# Shaping a nanobody against a Brachyspira BspA-like protein

The target is the surface antigen BspA-like protein from Brachyspira: MLYAIKEINIPNSVNTIGAYAFQSCLNLEKIIFGDNLETIGDGAFIYCQSLKELTIPSSLKSIGNNAFDSASSLTTVTYLGKTPDDITTKGSGIFDNCTSLTTLIVPNATNPNDEKWKTFLGGKFTIVKQQ

The starting nanobody, numbered sequentially along its chain, is: QVQLQESGGGLVQAGGSLRLSCAASGRTSSIKELGWFRQAPGKEREFVAAIIIKFGYPNYADSVKGRFTISRDNAKNTVYLQMNSLKPEDTAVYYCAALTQDPLAKITLYWGQGTQVTVSS

A model of the two together, with the target as the first chain:
């Protein structure tokens, strides 16, 4: 086991999470991102199989290849941005092997019925809702 | 379903070098990451180095950066740890570890039996 960490708090002073920064944090259950996060690097959270929920801040502009690959316990993503196109740089395979992922929550969406939400960041969201 | 065999441990004077090897067998196509952990007497097992198979990206514990190098030989299903500038604090049992993923995306961690490294001052 590469890391025994169960929870990570990313400070508001952090703009970038580097490539593979938290790879194989097998016990990581919760991530709290700061309000100024702009970049999540390639594979930053690859193989974080215990991660259950994820809240992506509205500040995020870029997310790398396979950033959350194999977060197989992840059921729900919350995105705090307004449109499915606000994140302008995105890699492939971001949610590959996220076999439990069904739900996207978009509390600030200008159009929560936009069909593009269903494939947001390459996910396969069967449930898209505002709350 | 994956077996790991370490070799290359031994006794070395401070400042010296050793090269550890880990040969993987069994369902090696399921391996996504190979790495090294170590456990000193009375301490918890700690991360040393790992490499993600798909990307070839190595990662190191801060305590070994610049001194240790992890590498892999795909043809032999073997991972190596080159340990330079060894210190008495590096004395531990070194364990090879393999992270595997099955078709249902379930991740399992496998361990070798360990090889002793002793660094004398």
């Amino acid at each position: 086991m590469l890391y025994a960490i169960k929870e990570i708090n990313i400070p508001n002073s952090v703009n970038t999470i580097g490539a593979y920064a938290f790879q194989s944090c097998l016990n990581l259950e919760k991530i709290i991102f700061g309000d100024n996060l702009e970049t999540i690097g390639d594979g930053a959270f690859i193989y974080c199989q215990s991660l259950k929920e994820l809240t992506i801040p509205s500040s995020l502009k870029s997310i790398g290849n396979n950033a959350f690959d194999s977060a197989s316990s992840l059921t729900t993503v919350t995105y705090l941005g307004k449109t499915p196109d606000d994140i302008t740089t995105k890699g492939s395979g971001i949610f590959d092997n996220c076999t439990s992922l069904t739900t996207l929550i978009v509390p600030n969406a200008t159009n929560p019925n936009d069909e593009k939400w269903k494939t947001f960041l390459g996910g396969k969201f069967t449930i898209v809702k505002q709350q | 379903q994956v077996q790991l065999q370490e070799s290359g441990g031994g006794l070395v004077q401070a400042g010296g070098s050793l090269r550890l090897s880990c040969a993987a067998s069994g369902r090696t196509s399921s391996i996504k990451e190979l790495g090294w952990f170590r456990q000193a007497p009375g301490k918890e097992r700690e991360f040393v180095a790992a490499i993600i198979i798909k990307f070839g990206y190595p990662n190191y514990a801060d305590s070994v950066k610049g001194r240790f190098t992890i590498s892999r030989d795909n043809a032999k299903n073997t991972v190596y740890l080159q340990m330079n500038s060894l210190k008495p604090e590096d004395t531990a049992v070194y364990y090879c570890a393999a992270l595997t993923q099955d078709p249902l995306a379930k991740i399992t961690l496998y361990w070798g039996q360990g090889t002793q490294v002793t660094v004398s001052s």

Every structure and binding outcome described here is a computational prediction rather than a measurement.

## CDR3, CDR2 and the target's tyrosines

Is I107->Q, in the nanobody's CDR3, likely to hurt the interaction with the target? Yes, it is predicted to hurt. I107 rests against target Y47 and Q49, and its backbone hydrogen-bonds to Q49. Glutamine keeps these contacts and adds a hydrogen bond to the backbone of target S70, which may not repay the cost of taking a polar amide out of water. The starting design remains the template, the best design so far, on which each trial builds.

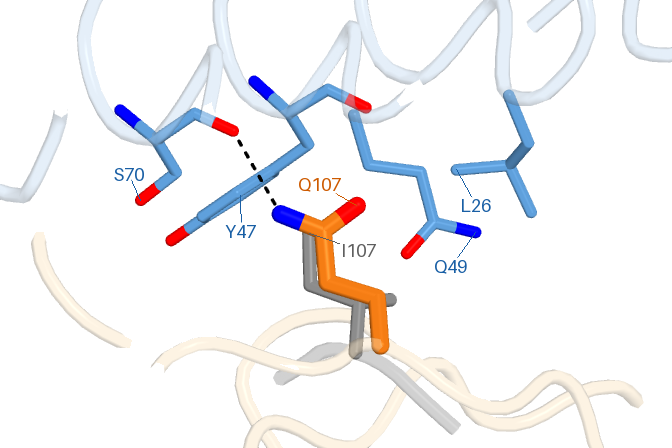
I107->Q beside target Y47, Q49 and S70, with the old side chain gray, the new one orange and target residues blue. Only one of the repeated predictions is pictured each time, with dashes for its possible hydrogen bonds; some don't hold up in repeat predictions, and the text doesn't count them.

Does F55->L, in CDR2, favor binding or disfavor it? The prediction disfavors it. F55 lies against target Y20 and N66, whereas leucine reaches only Y20, and binder L99 also loses touch with target L26. The broad aromatic ring seems to span this patch better than a smaller aliphatic group, and the template keeps it.

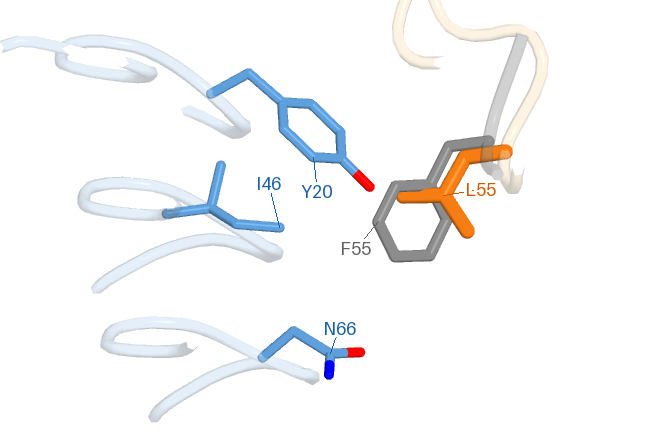
F55->L near target Y20, I46 and N66.

Is binding diminished in the variant carrying K32->L, I52->S and I107->V? Yes, predicted binding is greatly diminished. In the template, K32 of CDR1 meets target Y47, I52 of CDR2 meets target Y20 and Q23, and I107 meets target Y47 and Q49. The variant cannot be placed reliably on the target. Shortening a contact residue in every loop plausibly removes too much packing, but no single mutation can be blamed.

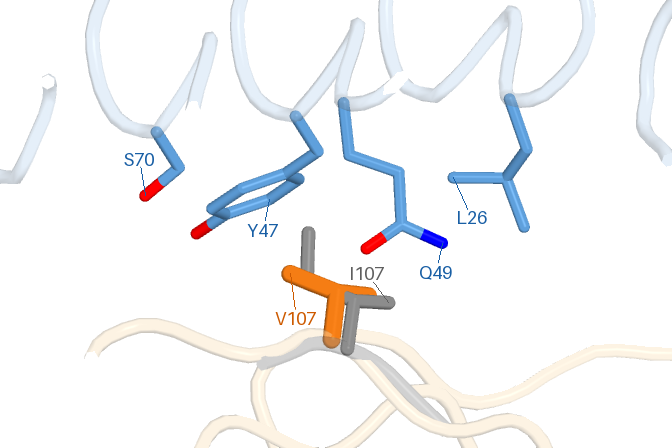
I107->V among target L26, Y47, Q49 and S70.

What does L109->F, in CDR3, do to affinity? It lowers predicted affinity. L109 sits against target M1, while phenylalanine gives up that contact and only grazes target L26. Binder L99 also parts from L26, and binder I107 loses its backbone hydrogen bond to target Q49, suggesting that the bulkier ring unsettles the loop.

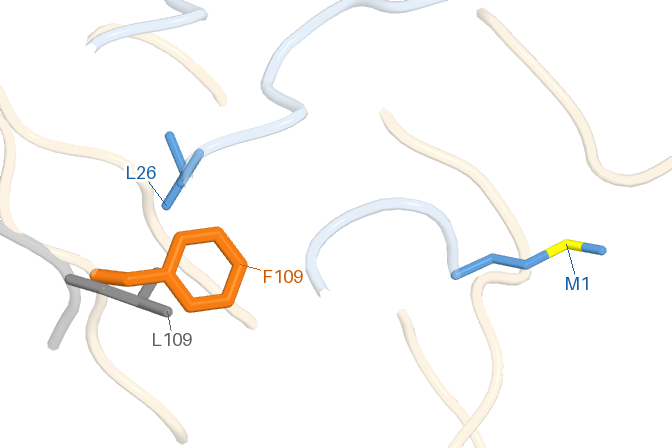
L109->F with target M1 and L26.

If we make F55->Y, Y57->D and I107->Y, do we lose affinity? Yes, computed affinity falls sharply. Binder F55 and Y57 both lean on target Y20, and I107 on target Y47 and Q49, but the variant has no dependable bound structure. Trading a ring for a charged carboxylate beside Y20 could be costly, as could the extra bulk at 107, and this trial cannot separate the effects.

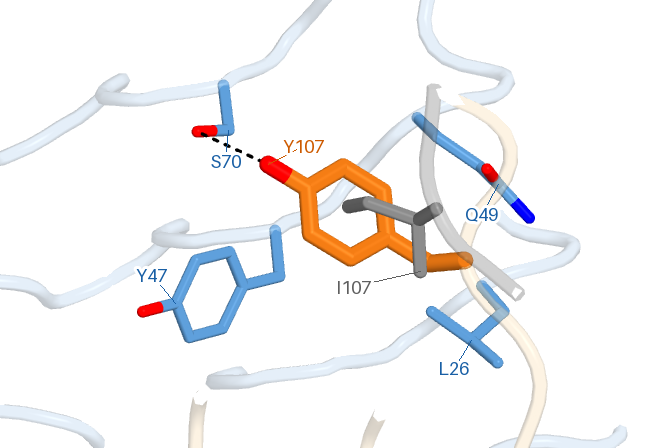
I107->Y beside target L26, Y47, Q49 and S70.

With I107->L, is binding increased, decreased or unchanged? It is predicted to increase. Leucine preserves the packing against target Y47 and Q49 and the backbone hydrogen bond to Q49, while binder I52 gains a contact with Y47. Leucine is as large and nonpolar as isoleucine but branches farther from the backbone, so shape probably makes the difference. This variant becomes the template.

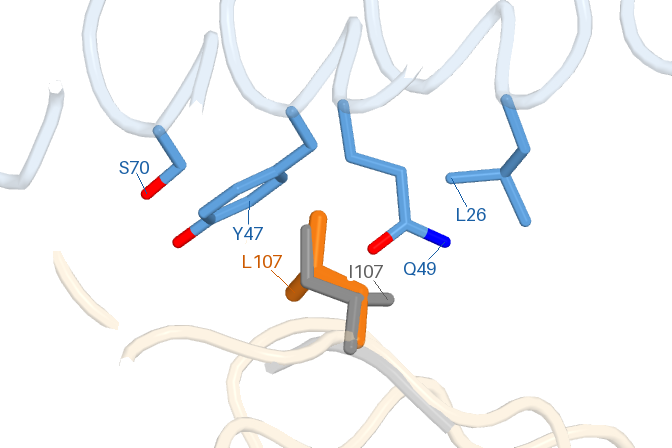
I107->L among target L26, Y47, Q49 and S70.

## Polar and nonpolar contacts across the loops

Would Y57->F, L99->R and L107->I together be likely to hurt the interaction? Yes, they are expected to hurt it badly. Binder Y57 normally touches target Y20, and L99 in CDR3 nestles against target L26 and Y47. No trustworthy complex emerges for the variant. Returning to isoleucine at 107 undoes the previous gain, and arginine at 99 may add a penalty by bringing charge into a largely nonpolar patch.

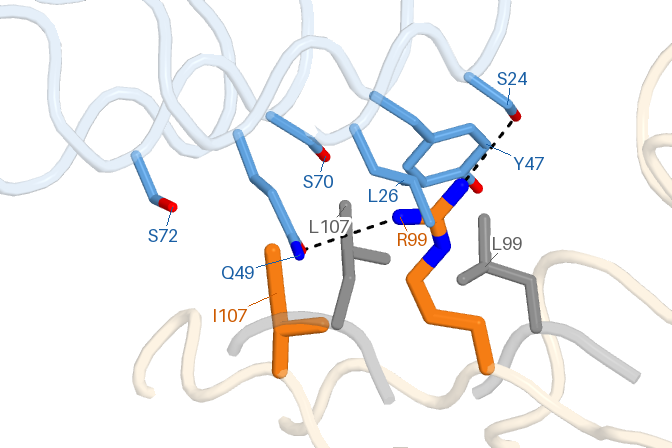
L99->R and L107->I near target L26, Y47, Q49 and S70.

Does combining K32->R, K54->R and T108->D favor binding or disfavor it? It favors binding in the prediction. K54 in CDR2 only brushes target N66 and D69, whereas R54 forms a salt bridge with D69, perhaps through arginine's longer reach. R32 lies on target Y47 as lysine does, and CDR3 position 108 makes no lasting contact before or after.

Binder I52 loses its contact with target Y47, and binder F55 loses one with target I46. The salt bridge is an appealing explanation for the net gain, although it is not tested alone. All three mutations enter the template.

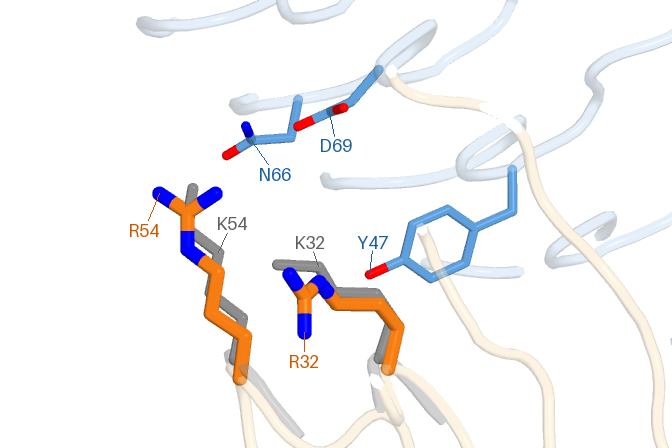
K54->R and K32->R with target Y47, N66 and D69.

Is binding diminished by R32->K, I53->V and L107->I? Yes, modelled binding is much diminished. Binder position 32 still touches target Y47, and position 53 in CDR2 has no stable contact either way. I107 keeps its packing against target Y47 and Q49 but lacks the backbone hydrogen bond to Q49. That loss may contribute, though isoleucine makes the bond in the starting design, so the surrounding sequence seems to matter too.

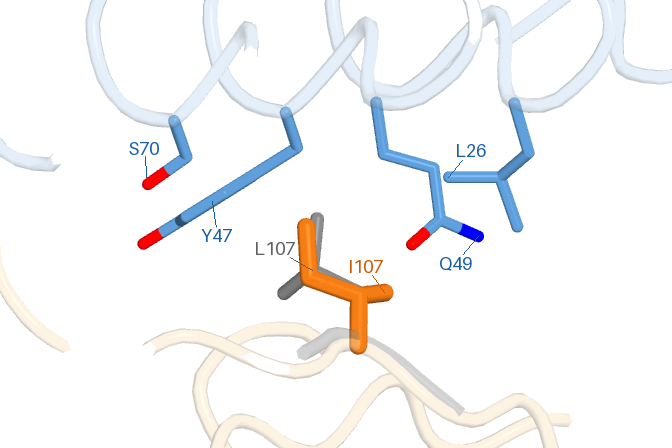
L107->I beside target L26, Y47, Q49 and S70.

## Around target Y20, Q23 and S24

What do E33->L, I52->F and R54->K do to affinity? They lower predicted affinity steeply. In the template, E33 of CDR1 touches target M1 and hydrogen-bonds to target Q23 and S24, I52 rests on target Y20 and Q23, and R54 pairs with target D69. The variant's placement is uncertain, leaving only chemistry as a guide: leucine cannot make glutamate's side-chain hydrogen bonds, phenylalanine may crowd its site, and lysine may give up the salt bridge.

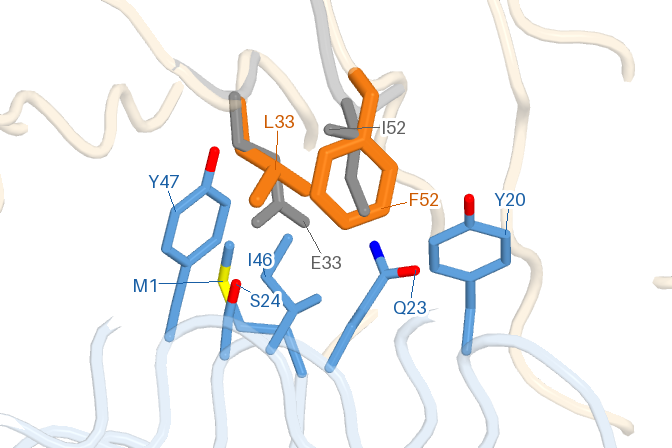
I52->F and E33->L, with the variant laid onto the earlier design's pose, near target M1, Y20, Q23 and S24.

If we make E33->Q, F55->I and L107->Q, do we lose affinity? Yes, expected affinity drops a long way. The mutations remove the charge facing target Q23 and S24, the ring lying on target Y20 and N66, and the nonpolar side chain against target Y47 and Q49. No reliable binding mode remains. Related changes at 55 and 107 are already unfavorable singly, so this does not show that binder position 33 needs its charge.

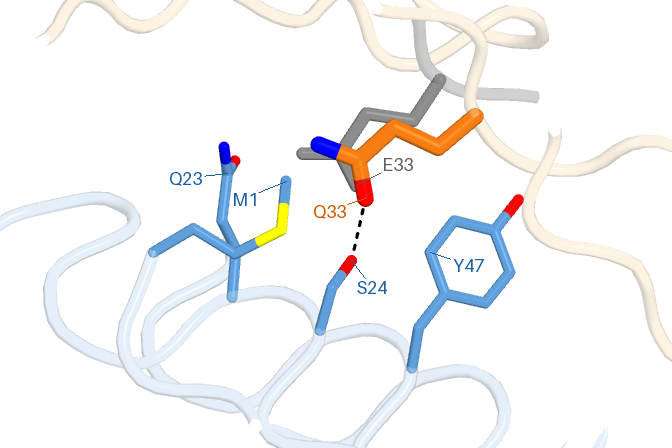
E33->Q with target M1, Q23, S24 and Y47.

Would you class binding after I52->D, L104->A and L107->Q as increased, decreased or unchanged? Decreased, and by a large predicted margin. Binder L104 in CDR3 merely skims target T99, whereas I52 and L107 sit against target Y20 and Y47, respectively. The variant finds no convincing position. Making both of those packing residues polar is a plausible cause, though the individual effects are unknown.

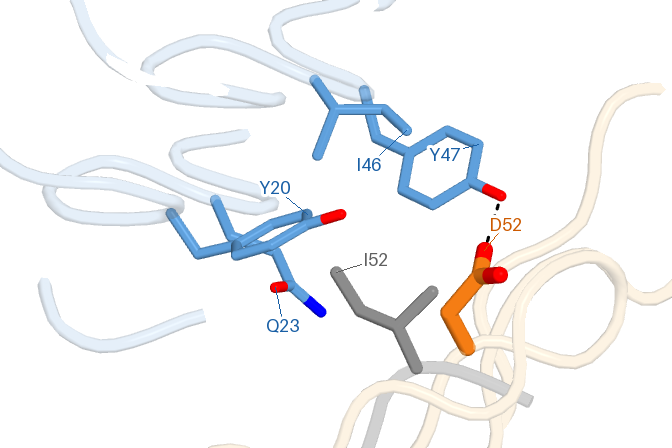
I52->D among target Y20, Q23, I46 and Y47.

## Around target L26 and Y47

Could you say whether L99->G is likely to hurt the interaction? Yes, it is predicted to do severe harm. Binder L99 fits against target L26 and Y47, and with glycine the nanobody no longer settles into a credible complex. Here the loss belongs to one mutation. Removing the side chain probably leaves a gap in the nonpolar packing and may also make CDR3 too flexible.

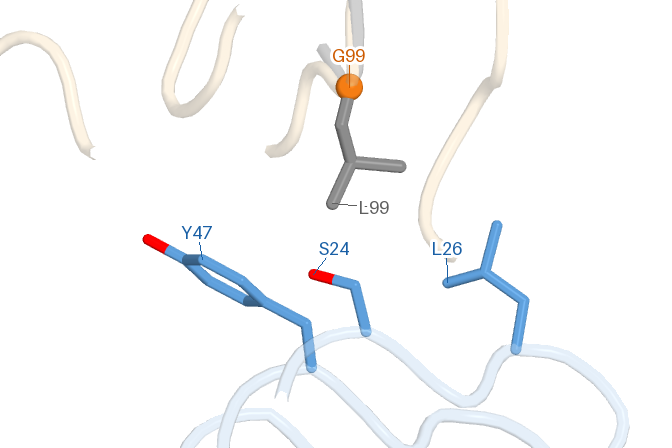
L99->G, with the variant laid onto the earlier design's pose, near target S24, L26 and Y47.

Do I52->V, F55->Y and L99->H favor binding or disfavor it? They strongly disfavor it in the prediction. Valine shortens the side chain facing target Y20 and Q23, tyrosine adds a hydroxyl to the ring on target Y20 and N66, and histidine replaces the leucine against target L26 and Y47. The new contacts cannot be read with confidence. The result fits a preference for leucine at 99, although the CDR2 mutations may share the blame.

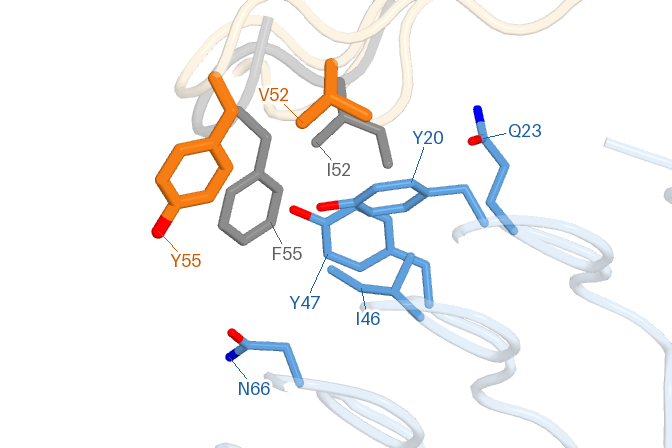
F55->Y and I52->V, with the variant laid onto the earlier design's pose, near target Y20, Q23, I46 and N66.

Is binding diminished in the R32->I variant? Yes, computed binding is greatly diminished. Isoleucine touches target Y47 just as arginine does, and binder I52 and F55 even regain contacts with target Y47 and I46, respectively. The contacts therefore do not explain the loss. One possibility is that the tyrosine ring prefers a long, positively charged neighbor to a short, branched one. The template keeps R32.

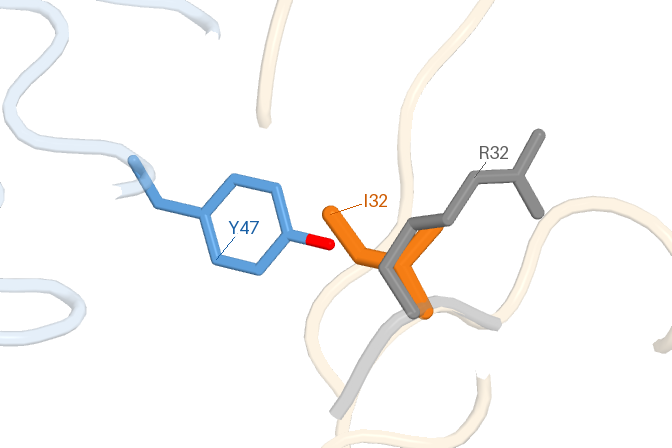
R32->I beside target Y47.

## Facing target Y20, N97 and T99

What do Y57->H, P58->K and L104->S do to affinity? They raise predicted affinity. H57 keeps a ring against target Y20, its CDR2 neighbor at 58 makes no persistent contact in either form, and S104 only skims target T99, as leucine does. Binder F55 gains a contact with target I46. A smaller ring and the loss of proline might let CDR2 settle differently, but the credit cannot be divided. All three mutations join the template.

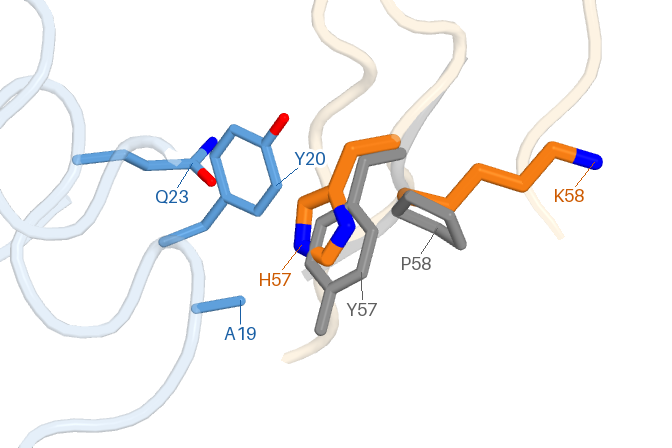
Y57->H and P58->K with target A19, Y20 and Q23.

If we make F55->E, A105->D and L107->S, do we lose affinity? Yes, modelled affinity falls heavily. In the template, F55 covers target Y20, I46 and N66, A105 in CDR3 touches target N97, and L107 rests on target Y47 and Q49. The variant yields no well-defined complex, plausibly because three nonpolar contact residues turn charged or polar at once. The template stays as it is.

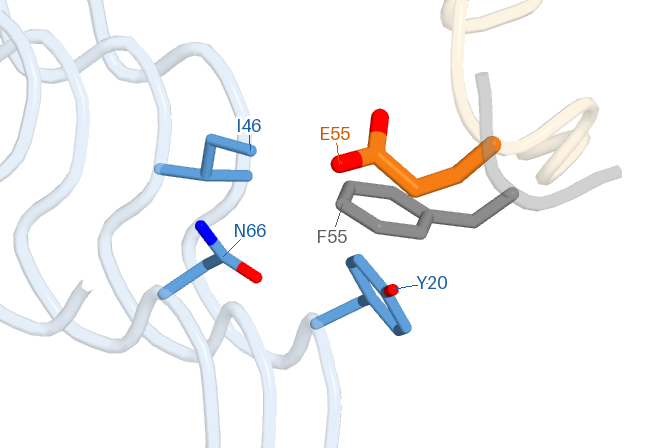
F55->E near target Y20, I46 and N66.

## The whole interface

The best design carries K32->R, K54->R, Y57->H, P58->K, L104->S, I107->L and T108->D. It has a confidently modelled interface and is predicted to bind far better than the starting nanobody.

Its sequence is: QVQLQESGGGLVQAGGSLRLSCAASGRTSSIRELGWFRQAPGKEREFVAAIIIRFGHKNYADSVKGRFTISRDNAKNTVYLQMNSLKPEDTAVYYCAALTQDPSAKLDLYWGQGTQVTVSS

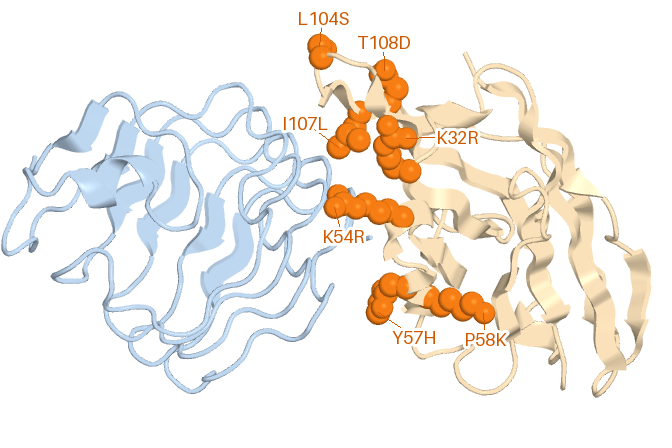
The final complex, with the target pale blue, the binder pale orange and the side chains that differ from the start as orange spheres.

The predictions favor a binder that covers two target tyrosines. Around target Y47, they favor leucines at binder positions 99 and 107, the latter with a backbone hydrogen bond to target Q49, and a long, positive side chain such as arginine at 32. Around target Y20, they favor nonpolar I52, aromatic F55 and a ring at 57, which is histidine in the best design.

Polar contacts complete the modelled site: binder E33 hydrogen-bonds to target Q23 and S24, binder Q101 to target S70, and binder R54 pairs with target D69. Binder A105 and L109 add packing against target N97 and L26, while framework F37 and F47 meet target Y3 and M1, respectively.

The single mutations argue against glycine at 99, isoleucine at 32, leucine at 55, glutamine at 107 and phenylalanine at 109. The combined ones warn, less specifically, against putting charged or polar groups in place of the nonpolar packing residues. An extra hydrogen bond or contact does not ensure better predicted binding, which seems to depend more on the shape and polarity of each side chain suiting its patch.